# Designing a minibinder for a Shewanella DUF6950 family protein

The starting design is a 64-residue minibinder that meets its target, a DUF6950 family protein from Shewanella, with an N-terminal loop and two helices. Everything here about structure and binding is calculated, with nothing measured.

Target, possibly one domain of the full protein: MNEKESVHLFEVLERYNNQPLVYGKRDCHLLFLTVYKYDDILSKLENRYTTISGGLRVATRLFNDDQIAWKNMDQMLAEEFSEVDISGYLQLGDCVYDRKSRVVGIVTYDGIFWATRVVNNIYTLGDDCCFTLTSWGNINEKALNGFRAYRKNREV

Starting binder: SNKKVKPTEEQYQTGLNIGEKTIKKVKKDGKITKRQRIILKHLLKFFKHEDNEKMIKLTKEALS

Computed backbone of the complex, before any changes:
Amino acid sequence: MNEKESVHLFEVLERYNNQPLVYGKRDCHLLFLTVYKYDDILSKLENRYTTISGGLRVATRLFNDDQIAWKNMDQMLAEEFSEVDISGYLQLGDCVYDRKSRVVGIVTYDGIFWATRVVNNIYTLGDDCCFTLTSWGNINEKALNGFRAYRKNREV
Amino acid sequence: SNKKVKPTEEQYQTGLNIGEKTIKKVKKDGKITKRQRIILKHLLKFFKHEDNEKMIKLTKEALS
Repeated sequence: MNEKESVHLFEVLERYNNQPLVYGKRDCHLLFLTVYKYDDILSKLENRYTTISGGLRVATRLFNDDQIAWKNMDQMLAEEFSEVDISGYLQLGDCVYDRKSRVVGIVTYDGIFWATRVVNNIYTLGDDCCFTLTSWGNINEKALNGFRAYRKNREV
Repeated sequence: SNKKVKPTEEQYQTGLNIGEKTIKKVKKDGKITKRQRIILKHLLKFFKHEDNEKMIKLTKEALS
């Protein structure tokens, strides 16, 4: 990440920090779009839904006839990101994503920033989730089961 | 060795440059803005992660 991208990341993390997950306002998908500056998509989705199903409907209308909004994130990850070894070294601004739970986390020097409710070392989405940093020392290897790590390609 | 994140040389220099520029501006102005405080809080984590004692000290002084 360059200087401008790093500063943007820090500002987004502070804006989300200790804020509740609210679909259509502050959620994992909107966090992803905000961090990586998908502003056109973000402007069309933000404040347009209040439920997961509502978000899927809005996203389906925007991108194709597919009824799954998270397919659009999968497309962005396939086209504009490269998968990296989650068990190896990561970099500031990498993201971790689990397609089953739809949890997105942002890699920082101190840990993973995400909306979490930890149950038996498994991170899940729910109405009582807040966006917080989980330090590397508190992340069990099993907590990352199903997650893959991605790094945004630096070219246009 | 709980270091999961390893910056590239470029990322390390980027962190140094942001930190040095921000600290210099804070010292020159004699005050710190909200934006500068956000930047330095995150860079303090970076400098601690990289064990850069000089920048840890300077960053803490600028935040105080």

The binder's loop, K4 to P7, lies along target residues I86 to Q91 and reaches W136 and Y109. Helix 1 sits against the target's N2, E3 and V7. Helix 2 covers the target's V7, F10, L13 and E14, then continues toward Y109 and D110. Each mutant is built on the current lead, the best design so far, and compared with it.

## The loop and the two helices

The first mutant changes K to S at position 4, I to F at 39 and L to G at 43, and computed binding drops sharply. In the starting design, K4 hydrogen-bonds to the target's backbone at I86, S87 and G88, while I39 rests on target V7 and L43 on target F10. The mutant cannot be placed reliably. Serine's short reach, phenylalanine's bulk and glycine's tendency to loosen helices could each contribute.

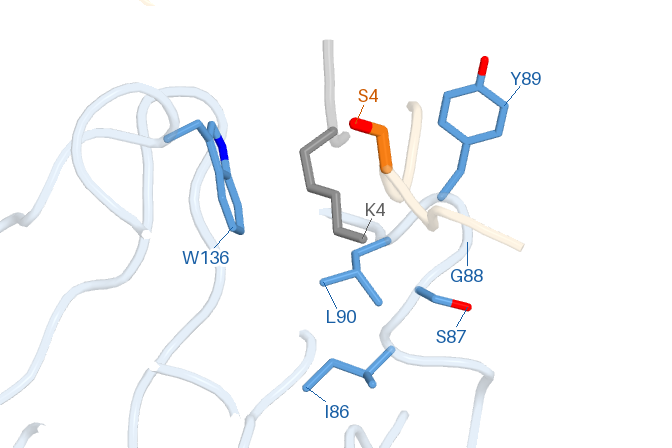
K to S at binder position 4, overlaid on the earlier pose by target I86 to L90 and W136, with the old side chain gray, the new one orange and the target blue. These views use one predicted model apiece and draw its polar contacts as dashes; the description keeps to bonds found in a majority of the models.

With T to I at position 14 and Q to E at 36, the modelled interface improves. I14, in helix 1, lies against the target's N2 and E3 just as threonine did, while position 36 has no lasting target contact either way. Isoleucine may cover that patch better and suit the helix, though its share cannot be separated from E36's. This becomes the current lead.

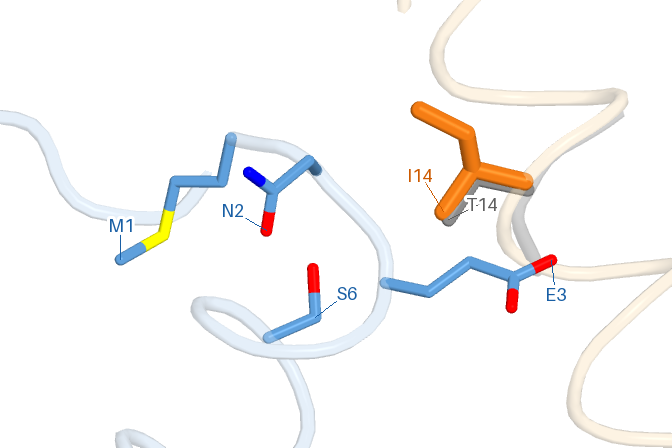
T to I at binder position 14, beside target M1, N2, E3 and S6.

Changing I to L at position 18 and K to W at 41 sends computed binding up. L18 keeps isoleucine's partners, target E3 and V7. W41 gives up a salt bridge to target E14 and only grazes it, and binder Q11 stops packing against target Q91. These contacts do not explain the gain, although leucine generally fits helices better than isoleucine. Both changes carry forward.

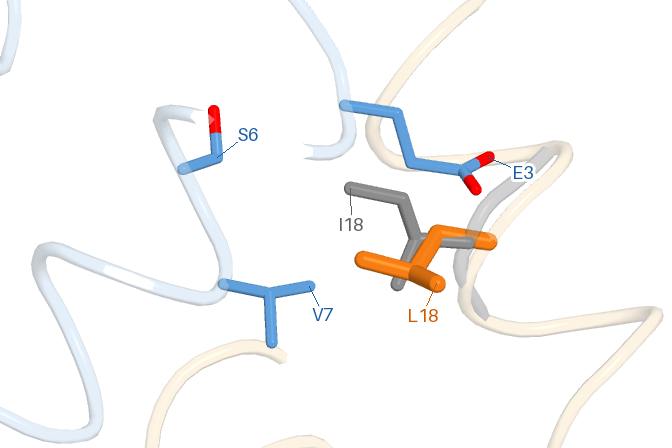
I to L at binder position 18, near target E3, S6 and V7.

The calculation strongly disfavors K to D at position 6, L to Y at 18 and I to M at 39, and finds no dependable binding mode. In the current lead, K6 lies on target Y89, and L18 and I39 both touch target V7. Changing both of that valine's partners may spoil a close fit, and aspartate has little hydrocarbon to offer Y89.

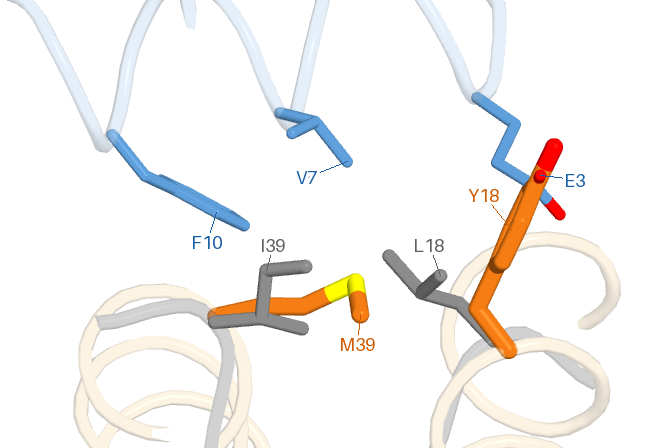
L to Y at binder position 18 and I to M at 39, overlaid on the earlier pose with target E3, V7 and F10.

## The N-terminal loop and helix 2

A mutant with K to L at position 3 and V to F at 5 is less likely to bind, by the model. Position 3 just brushes target Y89 in either form. F5 keeps valine's contacts with target L90, Q91, Y109 and W136 and adds L92, V107 and T108. However, binder K4 loses its hydrogen bond to G88 and its packing against L90, and binder Q11 loses a hydrogen bond to Q91. The larger ring may gain contacts by displacing its neighbors.

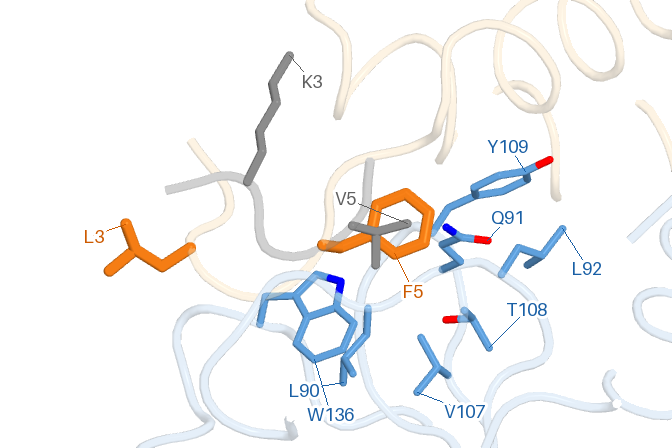
V to F at binder position 5 and K to L at 3, with target L90 to L92, V107 to Y109 and W136.

The modelled interface deteriorates with K to M at position 3 and H to Y at 42. M3 stays at the fringe of target Y89. Y42 retains histidine's packing on target F10 and L13 and its hydrogen bond to E14, and adds one to E14's backbone. Binder K45 also gains a salt bridge to target D110. Nothing in these contacts accounts for the decline.

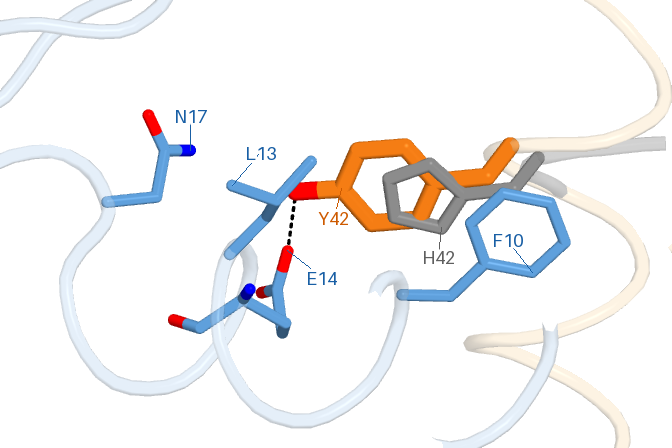
H to Y at binder position 42, beside target F10, L13, E14 and N17.

## The helices around target E3, V7 and E11

K to F at position 3, L to P at 18 and K to M at 21 together send computed binding far down, leaving no trustworthy pose. Proline lacks the backbone hydrogen a helix needs, so it probably distorts helix 1 where L18 meets target E3 and V7. Methionine also cannot make K21's salt bridge to E3.

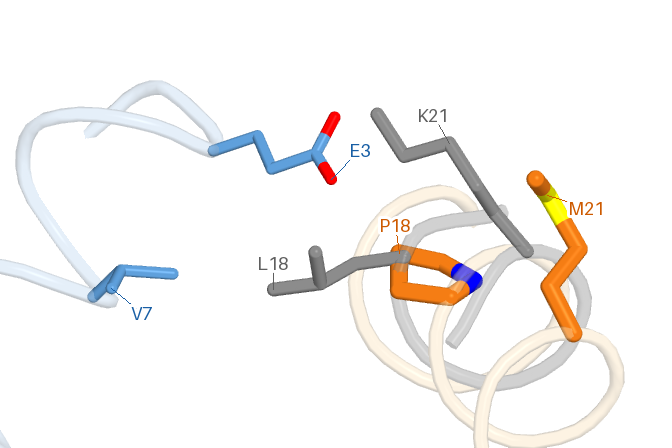
L to P at binder position 18 and K to M at 21, with target E3 and V7.

Changing R to K at position 35 and I to A at 39 makes the design much less likely to bind, by the model. R35 forms a salt bridge with target E11, which the shorter lysine hardly reaches. A39 loses contact with target V7, and binder L43 comes off F10. Helix 2 appears to loosen at several points at once.

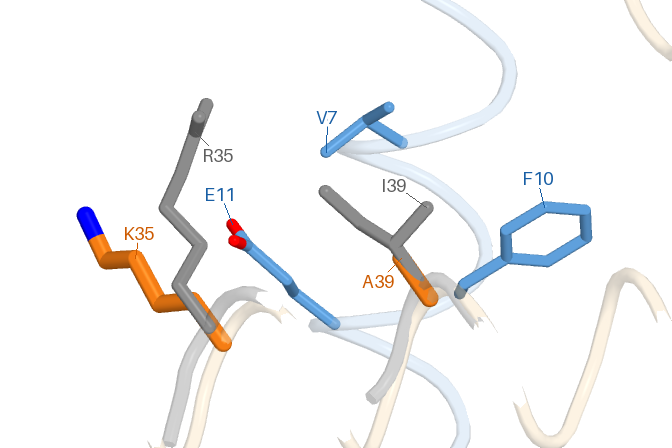
R to K at binder position 35 and I to A at 39, facing target V7, F10 and E11.

## Helix 1 at the target's N-terminus

Computed binding falls steeply with K to R at position 3, K to E at 6 and I to Y at 14. R3 remains marginal, and E6 keeps lysine's packing on target Y89 and backbone hydrogen bond with L90. Y14 adds target M1 to N2 and E3, and the bridge from binder K45 to target D110 appears again. The contacts leave the fall unexplained, though both mutants with an acid at position 6 fare poorly.

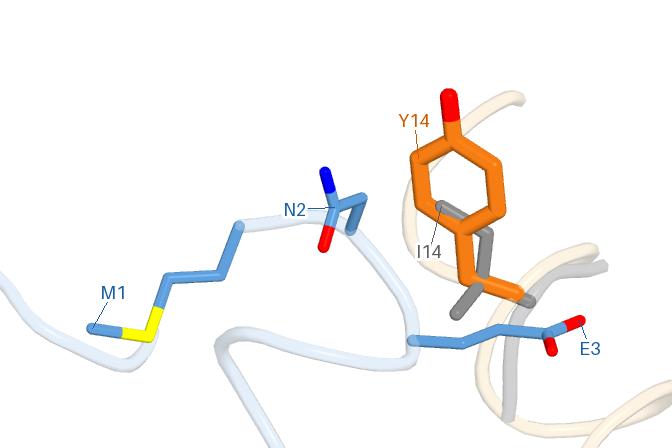
I to Y at binder position 14, against target M1, N2 and E3.

The pairing of I to K at position 14 and W to H at 41 is disfavored by the calculation. K14 only skims target M1 and N2, and H41 is as marginal at target E14 as tryptophan was. Losing isoleucine's packing on N2 and E3 is a plausible cost, which the K45 bridge, seen here too, does not offset.

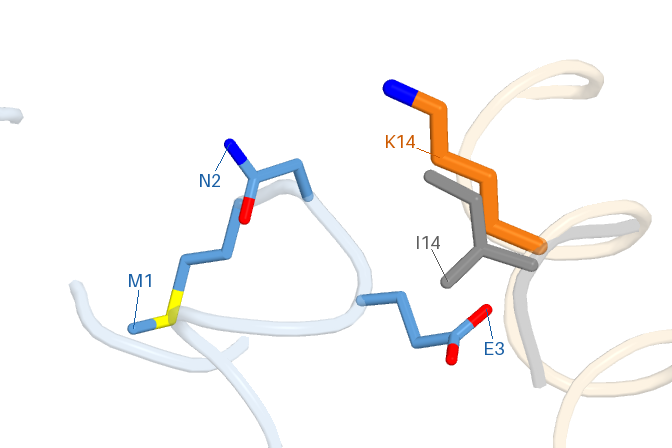
I to K at binder position 14, near target M1, N2 and E3.

With I to H at position 14 and I to V at 39, computed binding goes down. H14 still meets target N2 and E3, and V39 still meets V7. Binder Q11 regains its packing on target Q91, and K45 bridges to D110. Any cost may therefore lie in the quality of fit, since histidine is more polar than isoleucine and valine is smaller.

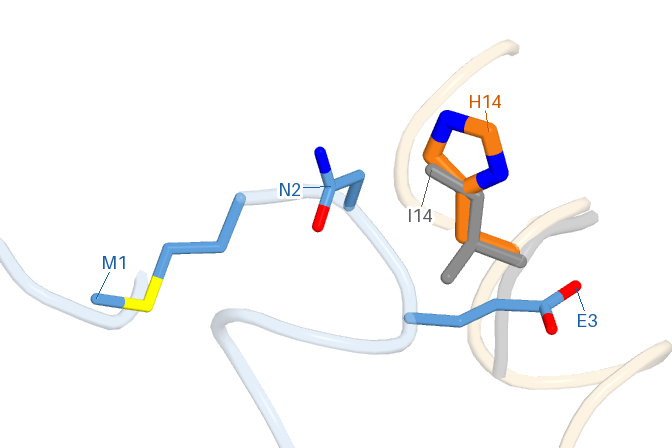
I to H at binder position 14, alongside target M1, N2 and E3.

## Contacts across the loop and both helices

The modelled interface deteriorates badly with K to F at position 4 and H to L at 42, and the binder has no well-defined placement. Both changes remove hydrogen-bonding side chains. Phenylalanine cannot donate to the target backbone at I86 to G88 as K4 does, and leucine cannot replace H42's bond to target E14. Either loss could matter.

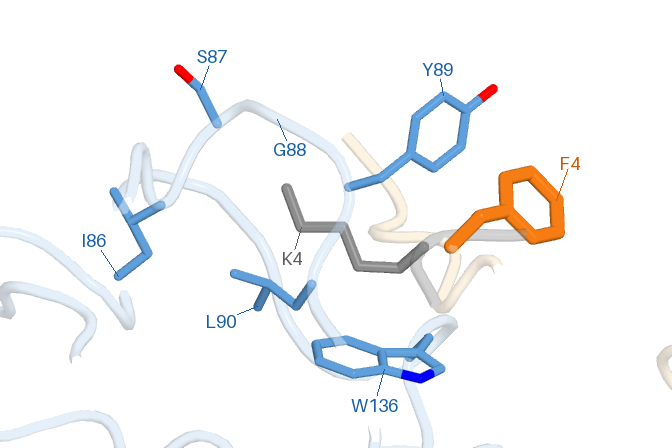
K to F at binder position 4, with target I86 to L90 and W136.

I to T at position 14, L to I at 18 and H to Y at 49 are heavily disfavored by the calculation. All three keep their target partners: N2 and E3 for T14, E3 and V7 for I18, and Y109 for Y49. Only binder Q11's hydrogen bond to Q91 disappears. The first two changes restore starting residues, so the result fits a preference for I14 and L18, but Y49 may share the blame.

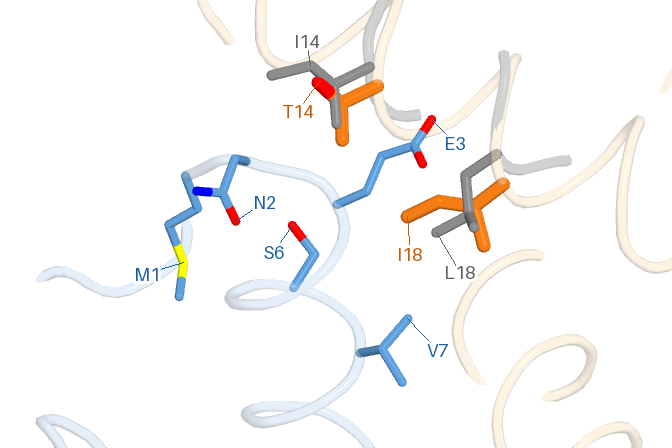
I to T at binder position 14 and L to I at 18, over target M1, N2, E3, S6 and V7.

K to R at position 6, G to L at 15 and W to K at 41 make the design more likely to bind, by the model. R6 keeps lysine's contacts and adds a hydrogen bond to target Y89. Where glycine made no stable contact, L15 reaches from helix 1 to target F10 and Y109, apparently filling a hydrophobic gap. K41 packs against target E14 and restores that salt bridge. All three may help, even though binder Q11 loses its hydrogen bond to Q91. This mutant becomes the current lead.

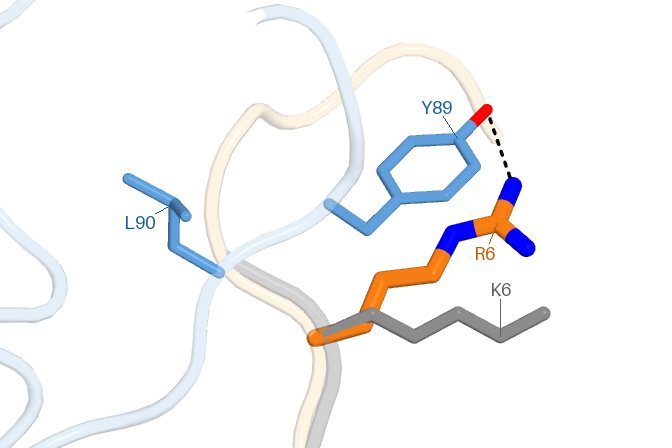
K to R at binder position 6, next to target Y89 and L90.

## The region around target E3 and V7

Computed binding is essentially unchanged by K to R at position 21 and I to A at 39, so the current lead stays. R21 preserves the salt bridge to target E3, while A39 leaves V7 and just grazes F10. Alanine's tolerance here suggests that K35 drives the earlier loss involving A39, although L15 may now be compensating.

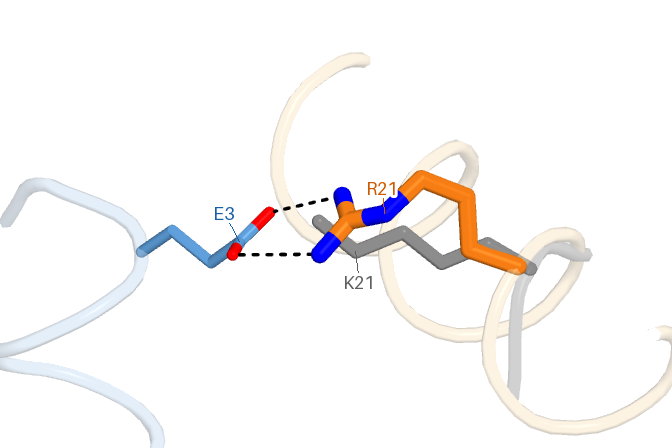
K to R at binder position 21, facing target E3.

With N to S at position 17 and K to E at 21, the modelled interface holds about level, and neither change is kept. S17 loses asparagine's faint contact with target E3, and E21 replaces the salt bridge with a like charge near E3. That bridge seems to contribute little, perhaps because water screens it.

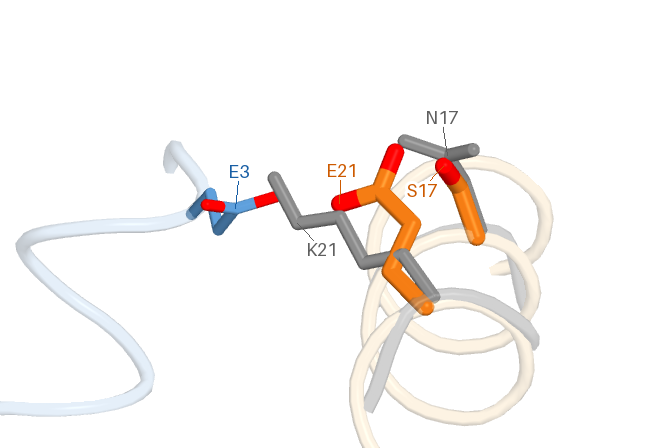
K to E at binder position 21 and N to S at 17, near target E3.

## The complete interface

The best design overall is: SNKKVRPTEEQYQILLNLGEKTIKKVKKDGKITKRERIILKHLLKFFKHEDNEKMIKLTKEALS

It differs from the start by R6, I14, L15, L18 and E36. Its computed binding is far higher, and the model places it with confidence.

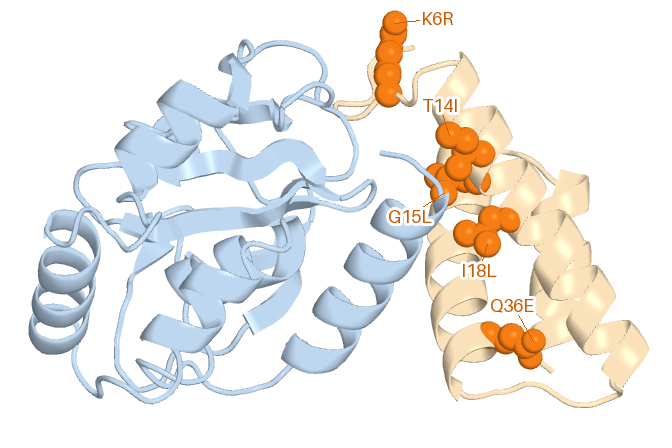
The final complex, with the target pale blue, the binder pale orange and side chains that differ from the start as orange spheres.

Since every mutant combines changes, preferences at single positions are inferences. In the binder's loop, the predictions favor K4 donating hydrogen bonds to the target backbone, a compact V5 against L90, Y109 and W136, and a long basic residue at 6 on Y89. In helix 1 they favor aliphatic side chains: I14 on target N2 and E3, L15 on F10 and Y109, and L18 on E3 and V7. In helix 2 they favor keeping R35 for target E11, H42 for F10 and E14, and L43 for F10. Lysine at 41 pairs with E14, though tryptophan is also tolerated.

Position 21 appears permissive, and 39 can shrink in the final design. The calculations argue against aromatics at 4, 5 and 14, acids at 6, polar residues at 14 and proline within helix 1. Extra contacts alone are a poor guide, since several mutants gain them while their computed binding falls.